# A nanobody against a Cardiobacterium DUF4878 domain-containing protein

Target, a DUF4878 domain-containing protein from Cardiobacterium: MKKHLFPLIAALAFPLAHAADSALDAARLFFEAVRDQQGAAAVAQLAIPADQRDAFQKMIDNGDITRIFAEHGGIERFSIDETGVKDTQHQLVRVTVHSKDGNSAPFGDILIIHTDDRGWLVDARSF

Starting nanobody, numbered sequentially along its chain: EVQLVESGGGVVQPGGSLRLSCVASRIIISSIKVAWYRQTPGNQRDWLATIGRFGVTDYADSVKGRFTVSRDNAKNTVYLQMNSLRPEDTALYYCRDENNGYWGQGTLVTVSS

Predicted starting complex, target first:
Amino acid sequence: MKKHLFPLIAALAFPLAHAADSALDAARLFFEAVRDQQGAAAVAQLAIPADQRDAFQKMIDNGDITRIFAEHGGIERFSIDETGVKDTQHQLVRVTVHSKDGNSAPFGDILIIHTDDRGWLVDARSF
Amino acid sequence: EVQLVESGGGVVQPGGSLRLSCVASRIIISSIKVAWYRQTPGNQRDWLATIGRFGVTDYADSVKGRFTVSRDNAKNTVYLQMNSLRPEDTALYYCRDENNGYWGQGTLVTVSS
């Protein structure tokens, strides 16, 4: 007998943080959190191996990613464009970084994946 | 064009260690995702490990815990530290620019007594 039947735990319904409803929303939330050095908000939108989550969060909190763009006065915003490459579980988006000195450069094509339990997430393996 | 050059291969006894280097030219190593592969004669190249632009790593189950990929941006180099080597790790090892599809020419690792 290998089945373990856990009793139903009667817990109060507790509203959870809303998962992103689209790949574009997930990408936007992630990159805004990166721009604003909000590591916890960024990793909430990120599919990343669990043993690397804290290090990635600290890298964002410490400004390690935003420092790459310090030469151009820092990050003004990211723009996210559809590439048309998608299916029901994956969407490839094109990200452009716009710096405060007016410089714009490709960040790259970033994979957004749909998960059963957390909705659309940025896939850290596409960096 | 982008060039990747592997080095550090050689002959080592079982249980030994080697560190491979992948030096990039004409591209900044931190701007690309780099992976290590290996190949034995008559077989396809097997993926081993990847390091992304922001340092996120991933490993094949066959090498997890024994191999570590890392990067030194100042030297424009990605490393593969190989510990607890076994005879079945004998292969030609390649690094690859995963964004642009460029391969190095490979470095030979032989694990034998």
């Amino acid at each position: 007998m290998k089945k373990h039947l856990f009793p139903l735990i009667a817990a109060l319904a507790f509203p959870l943080a809303h998962a992103a409803d689209s790949a574009l929303d997930a990408a936007r939330l992630f990159f805004e959190a990166v721009r604003d050095q909000q590591g916890a908000a960024a990793v909430a939108q990120l599919a990343i191996p669990a043993d690397q989550r804290d290090a990635f969060q600290k890298m964002i909190d410490n400004g390690d990613i935003t420092r790459i763009f310090a030469e151009h006065g820092g990050i003004e915003r990211f723009s996210i464009d559809e590439t048309g490459v998608k299916d029901t579980q994956h969407q490839l988006v094109r990200v452009t970084v716009h710096s405060k000195d007016g410089n714009s450069a490709p960040f790259g094509d970033i994979l957004i994946i749909h998960t059963d339990d957390r909705g659309w997430l940025v896939d850290a393996r596409s960096f | 064009e982008v060039q990747l050059v592997e080095s550090g291969g050689g002959v080592v006894q079982p249980g030994g260690s080697l560190r491979l280097s992948c030096v990039a030219s004409r591209i900044i190593i931190s701007s690309i995702k780099v992976a290590w592969y290996r190949q034995t004669p008559g077989n396809q190249r097997d993926w081993l490990a990847t390091i992304g632009r922001f340092g996120v790593t991933d490993y094949a189950d066959s090498v997890k815990g024994r191999f570590t990929v890392s990067r030194d941006n100042a030297k424009n180099t990605v490393y593969l530290q190989m510990n607890s080597l076994r005879p079945e790790d004998t292969a030609l090892y390649y690094c690859r620019d995963e964004n642009n599809g460029y391969w190095g020419q490979g470095t030979l690792v032989t694990v034998s007594s």

Every structure here is computed, and every statement about binding is inferred from those structures rather than measured.

## The CDR1 and CDR2 side chains

How does the mutation K33Q, in the binder's CDR1, compare with the starting design?

Prediction: The candidate ranks lower. In the starting design, K33 donates a hydrogen bond to the backbone of target R125. Glutamine can also donate hydrogen bonds, but it is shorter and uncharged, and with it the complex cannot be modelled reliably. The starting design remains the incumbent, the best so far.

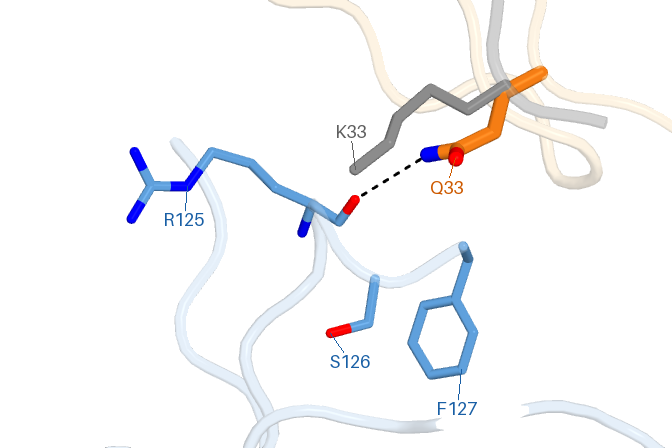
Binder mutation K33Q near target R125, S126 and F127, with the old side chain in gray, the new one in orange and target residues in blue. Dashes in these pictures mark polar contacts in a single prediction; a bond that most other predictions lack is treated as absent in the text.

What does R53Y, in the binder's CDR2, do?

Prediction: It underperforms in silico by a wide margin. R53 hydrogen-bonds to the backbone of target F107 and rests against target F127. Tyrosine might seem a natural partner for phenylalanines, yet it yields no dependable binding arrangement. A rigid ring probably cannot reproduce arginine's flexible reach and polar tip.

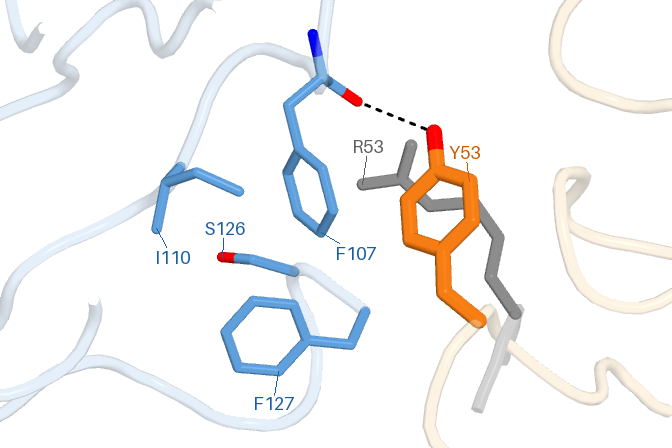
Binder mutation R53Y with target F107, I110, S126 and F127.

How does G55W, also in CDR2, fare?

Prediction: This mutation is predicted to boost binding. Binder G55 only grazes target Q52, whereas tryptophan lies against I65 and I68 on a target helix. Its neighbors adjust: binder F54 gives up target M59 but gains I68 and F69, and binder R53 now also leans on target F107. Covering more hydrophobic surface is the likely benefit. G55W is carried forward in the new incumbent.

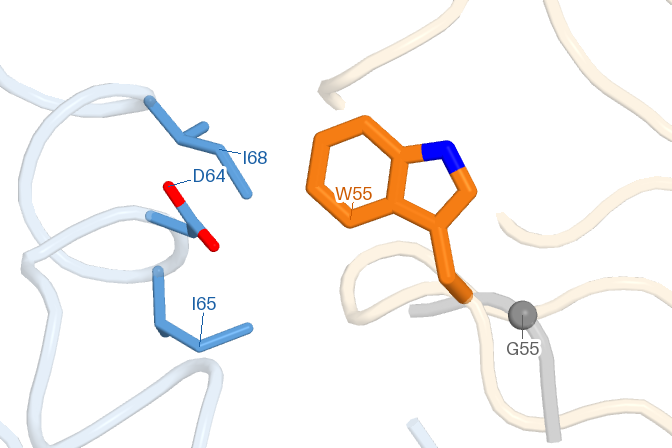
Binder mutation G55W with target D64, I65 and I68.

With W55 in place, what is the effect of K33Q?

Prediction: The candidate is expected to be a much weaker binder. In this incumbent, K33 both bonds to the backbone of target R125 and touches the ring of target F127. Glutamine again leaves the docking uncertain, so the tryptophan does not appear to make up for losing the lysine.

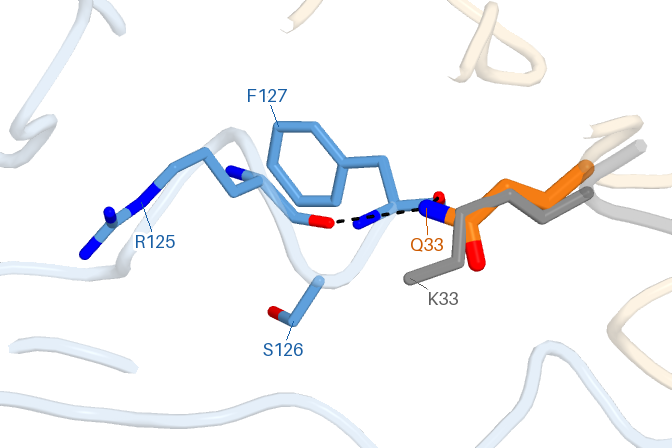
Binder mutation K33Q with target R125, S126 and F127.

## CDR3 and the CDR1 contact with target R125

What happens with N100K, in the binder's CDR3?

Prediction: The candidate outperforms the incumbent in silico. Neither asparagine nor lysine makes a lasting contact with the target, and the only contact change is that binder K33 comes away from target F127. The contacts do not explain the gain, though the added positive charge might act indirectly. N100K joins G55W in the incumbent.

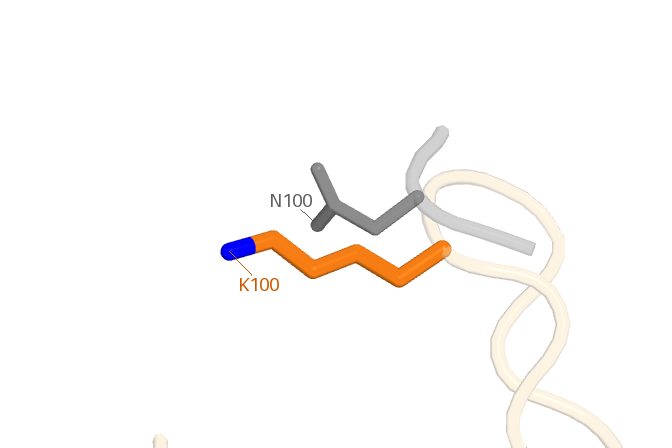
Binder mutation N100K, with no target residue near enough to be drawn.

How does K33Q perform in a binder carrying both W55 and K100?

Prediction: It is predicted to diminish binding. This time the complex is defined well enough to inspect. Q33 keeps the lysine's hydrogen bond to the backbone of target R125, adds a bond to the backbone of target F127 and sits against that residue, while binder W55 loses target I65.

Extra hydrogen bonds therefore do not guarantee a better rank. Lysine's charge or length may matter more, and K33 stays.

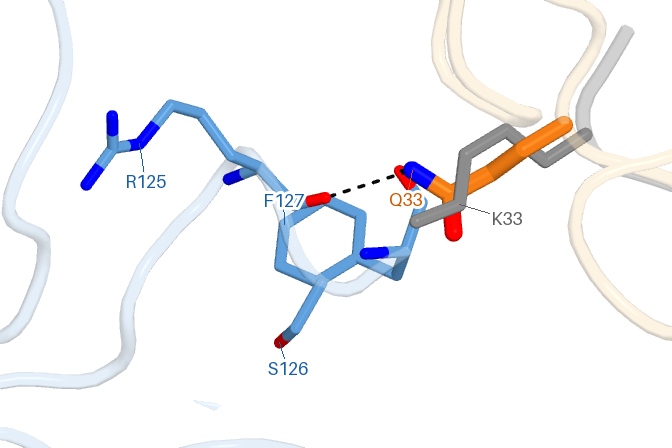
Binder mutation K33Q beside target R125, S126 and F127.

## Around the hydrophobic patch

What follows from T57P, in the binder's CDR2?

Prediction: The candidate ranks far lower. T57 uses its backbone to hydrogen-bond with target Q52, and with proline there is no trustworthy model of the complex. Proline removes the backbone NH, restricts the loop's shape and lacks threonine's hydroxyl. This candidate alone cannot tell those effects apart.

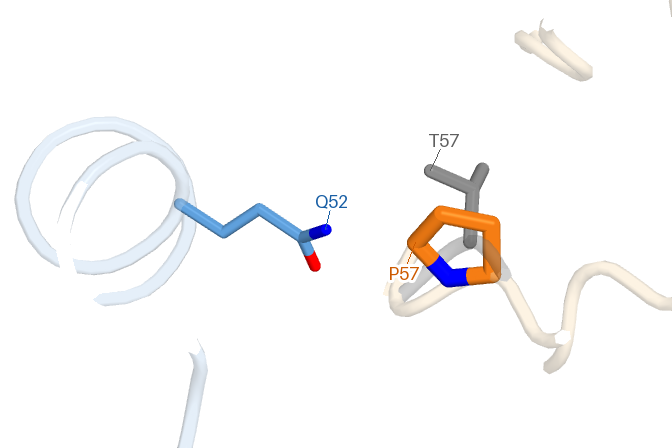
Binder mutation T57P with target Q52.

How does the binder respond to S30T in CDR1?

Prediction: Binding is predicted to diminish sharply. Binder S30 just brushes target I68, and threonine holds no consistent contact. Elsewhere, binder R53 gains target F127, but binder F54 loses target I68 and F69. Threonine adds only a methyl group, yet that branch may shift the neighboring loops enough to draw F54 off the helix.

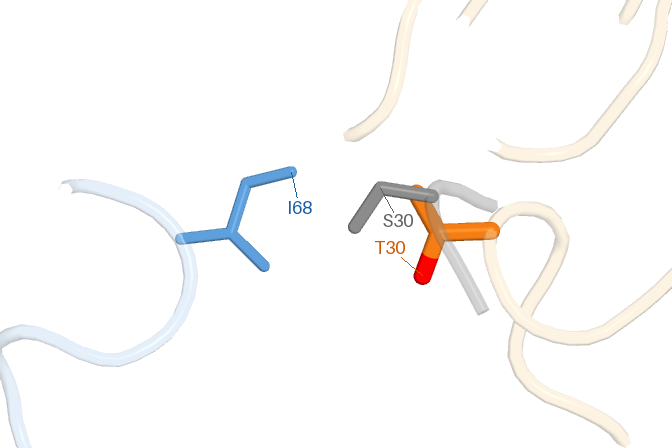
Binder mutation S30T with target I68.

What is the result of W55G, which restores the binder's original glycine?

Prediction: The candidate underperforms in silico. In the incumbent, W55 covers target M59, I65 and I68, while glycine merely skims target Q52. Binder F54 also loses target I68 and F69, the contacts it acquired when tryptophan arrived. This supports the inference that W55 both supplies hydrophobic surface and helps seat its neighbor, so it is retained.

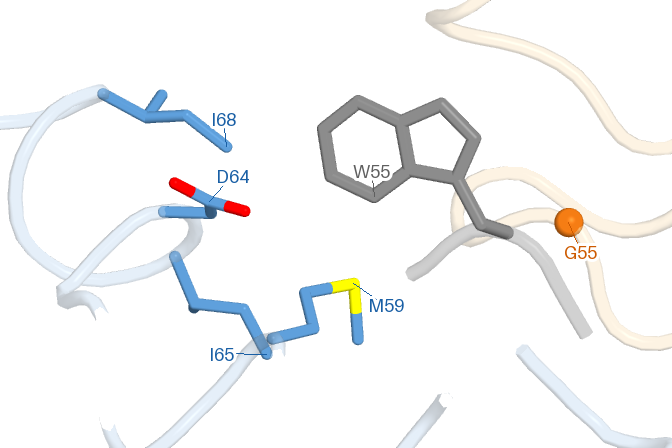
Binder mutation W55G with target M59, D64, I65 and I68.

Where does I28S, in the binder's CDR1, rank?

Prediction: It ranks higher than the incumbent. Binder I28 makes only glancing contact with target E71, and serine has no persistent partner on the target. However, binder K33 and R53 both gain contact with target F127. A small polar residue may suit this exposed spot near a glutamate and let the loops settle differently, though that link is uncertain. The incumbent now carries I28S, G55W and N100K.

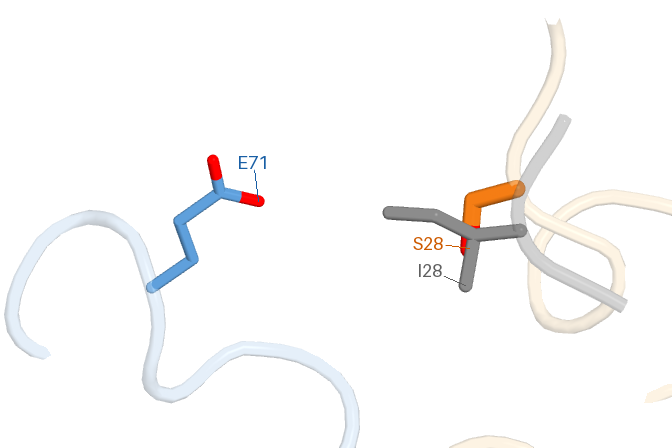
Binder mutation I28S with target E71.

## The region around target F107 and F127

What does K33H do to this incumbent?

Prediction: The candidate is expected to be a far weaker binder. K33 reaches the backbone of target R125 and lies along target F127, whereas histidine produces no convincing complex. Histidine is shorter, stiffer and mostly uncharged at neutral pH. As with glutamine, the result suggests a need for length and positive charge.

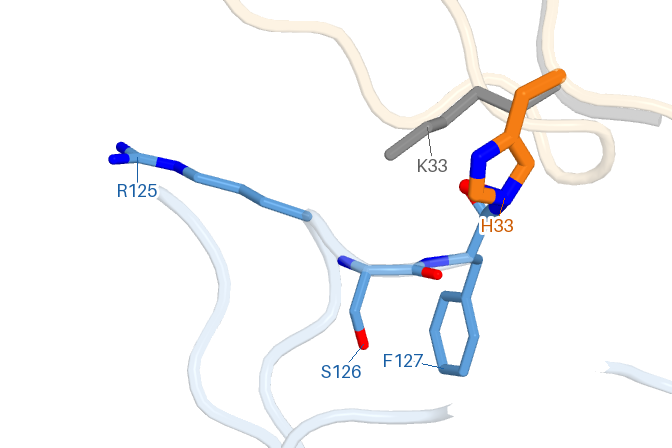
Binder mutation K33H with target R125, S126 and F127.

How does R53Y fare alongside binder S28, W55 and K100?

Prediction: It again ranks much lower. R53 now touches both target F107 and F127 while bonding to the F107 backbone. With tyrosine, the binder's placement is unresolved, as it was in the starting background. The mutations adopted since then do not seem to make the ring acceptable.

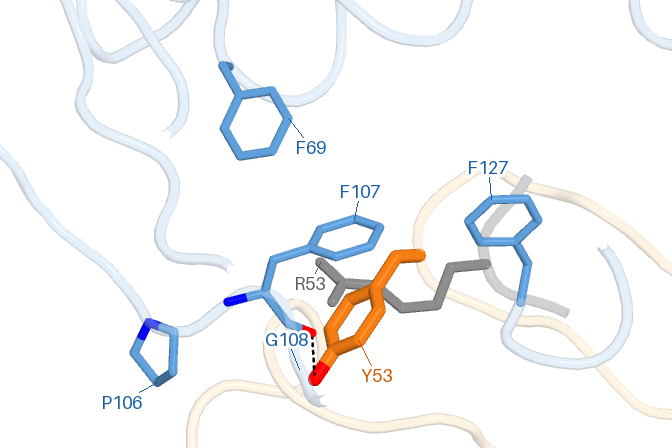
Binder mutation R53Y with target F69, P106, F107, G108 and F127.

What is the effect of K33R in the binder?

Prediction: The candidate performs about the same in silico. Arginine keeps lysine's contact with target F127 but lacks its hydrogen bond to the backbone of target R125. Glutamine can keep that bond and still rank lower, so the bond is probably not what decides the outcome. Lysine and arginine share a long, flexible, positively charged side chain. With no gain, the incumbent keeps K33.

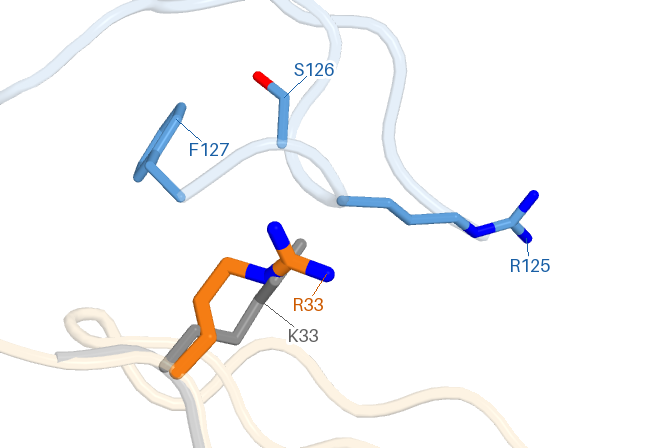
Binder mutation K33R with target R125, S126 and F127.

How does R53W compare with the incumbent?

Prediction: It is predicted to diminish binding greatly. Arginine's backbone bond to target F107 and its contacts with target F107 and F127 give way to a complex that cannot be placed with confidence. Tryptophan is favored at binder position 55, but here it behaves like tyrosine. This site seems to need a slender chain with a polar end.

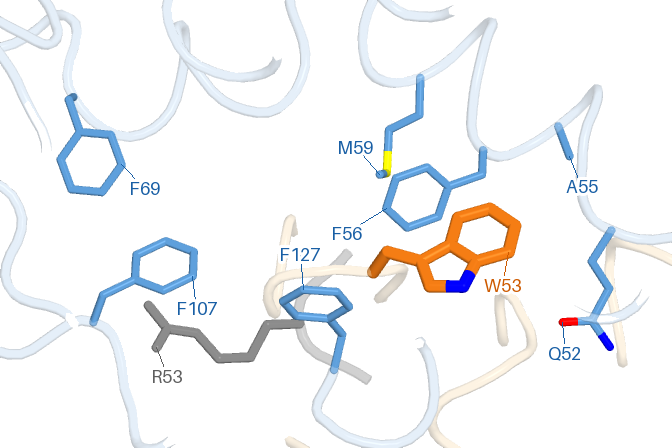
Binder mutation R53W with target Q52, A55, F56, M59, F69, F107 and F127.

## Contacts with target Q52, I68 and F107

What comes of T57I in the binder's CDR2?

Prediction: The candidate underperforms heavily in silico. Isoleucine is branched like threonine and has the same backbone groups, so it could in principle keep the hydrogen bond to target Q52. Nevertheless, no reliable complex emerges, and proline's unusual backbone cannot account for both results. Both replacements lack the hydroxyl, which may help shape the loop, although the contacts do not show this.

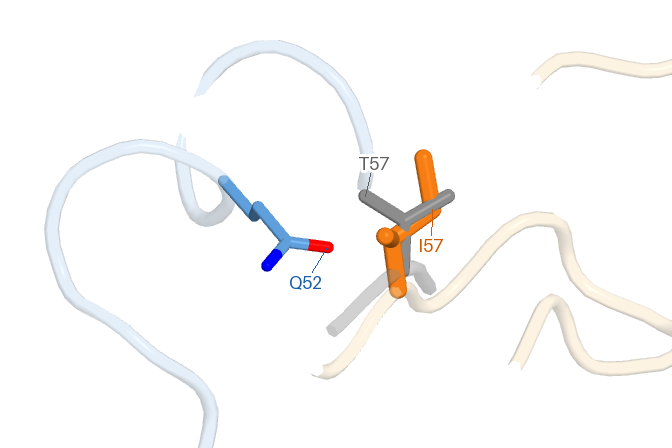
Binder mutation T57I with target Q52.

How does the binder fare with S30G?

Prediction: It is expected to be a weaker binder. Glycine keeps serine's faint touch on target I68, but binder K33 and R53 both lose target F127. Glycine may loosen CDR1 where threonine may crowd it. Both mutations disturb contacts made by other residues, which suggests that serine's role is to support the loop's shape.

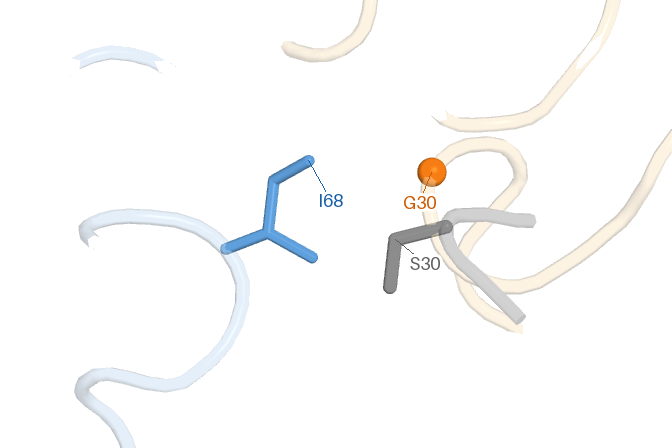
Binder mutation S30G with target I68.

What does R53M do in the binder?

Prediction: The candidate ranks lower, though the drop is not as large as with the aromatic replacements. Methionine still rests against target F107, but the backbone hydrogen bond and the contact with target F127 are gone. Binder K33 loses F127 too. A flexible chain apparently fits, while arginine's charged, hydrogen-bonding tip adds something methionine cannot. R53 stays.

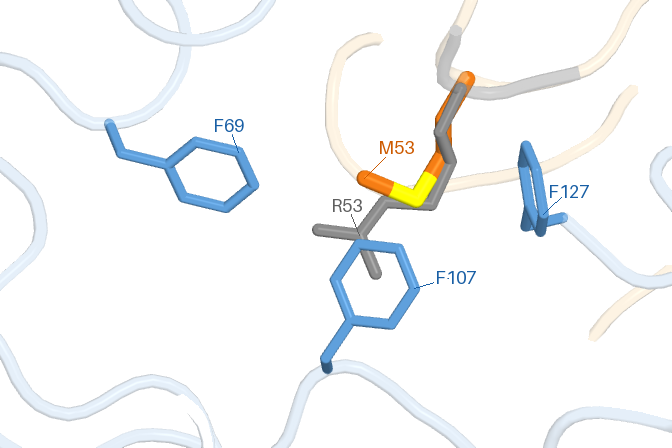
Binder mutation R53M with target F69, F107 and F127.

## The assembled interface

The best design overall carries I28S, G55W and N100K. It ranks far higher than the starting nanobody, and its interface is predicted with confidence.

Its sequence: EVQLVESGGGVVQPGGSLRLSCVASRISISSIKVAWYRQTPGNQRDWLATIGRFWVTDYADSVKGRFTVSRDNAKNTVYLQMNSLRPEDTALYYCRDENKGYWGQGTLVTVSS

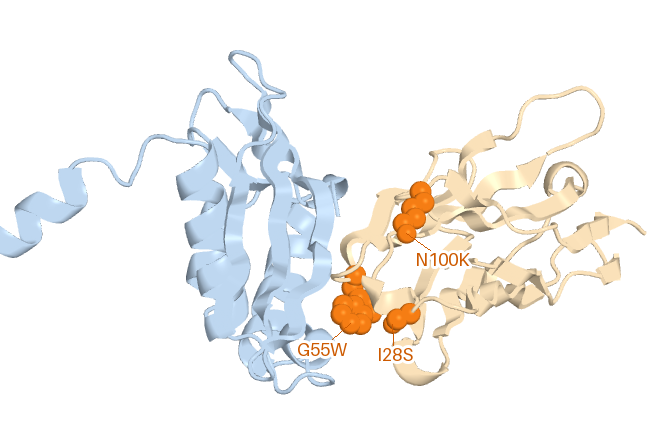
The whole final complex, with the target in pale blue, the binder in pale orange and the side chains that differ from the start as orange spheres.

## What this target wants from a binder

The predictions favor a hydrophobic core supplied by CDR2. Binder F54 sits among target F56, I65, I68, F69, F107 and F127, binder W55 covers target M59, I65 and I68, and binder V56 meets target I48, F56 and A124. Beside this core, binder D58 forms a salt bridge with target R125. Of these positions only 55 is varied, and there tryptophan is preferred to glycine.

Near target F127, the predictions favor long, positively charged side chains. Binder position 33 takes lysine or arginine, and position 53 does best with arginine, which also bonds to the backbone of target F107. Threonine is favored at position 57, whose backbone bonds to target Q52, and serine at position 30. S28 and K100 rank higher than the original residues without steady target contacts of their own.

The predictions argue against glutamine or histidine at binder position 33, aromatic rings or methionine at 53, proline or isoleucine at 57, and threonine or glycine at 30.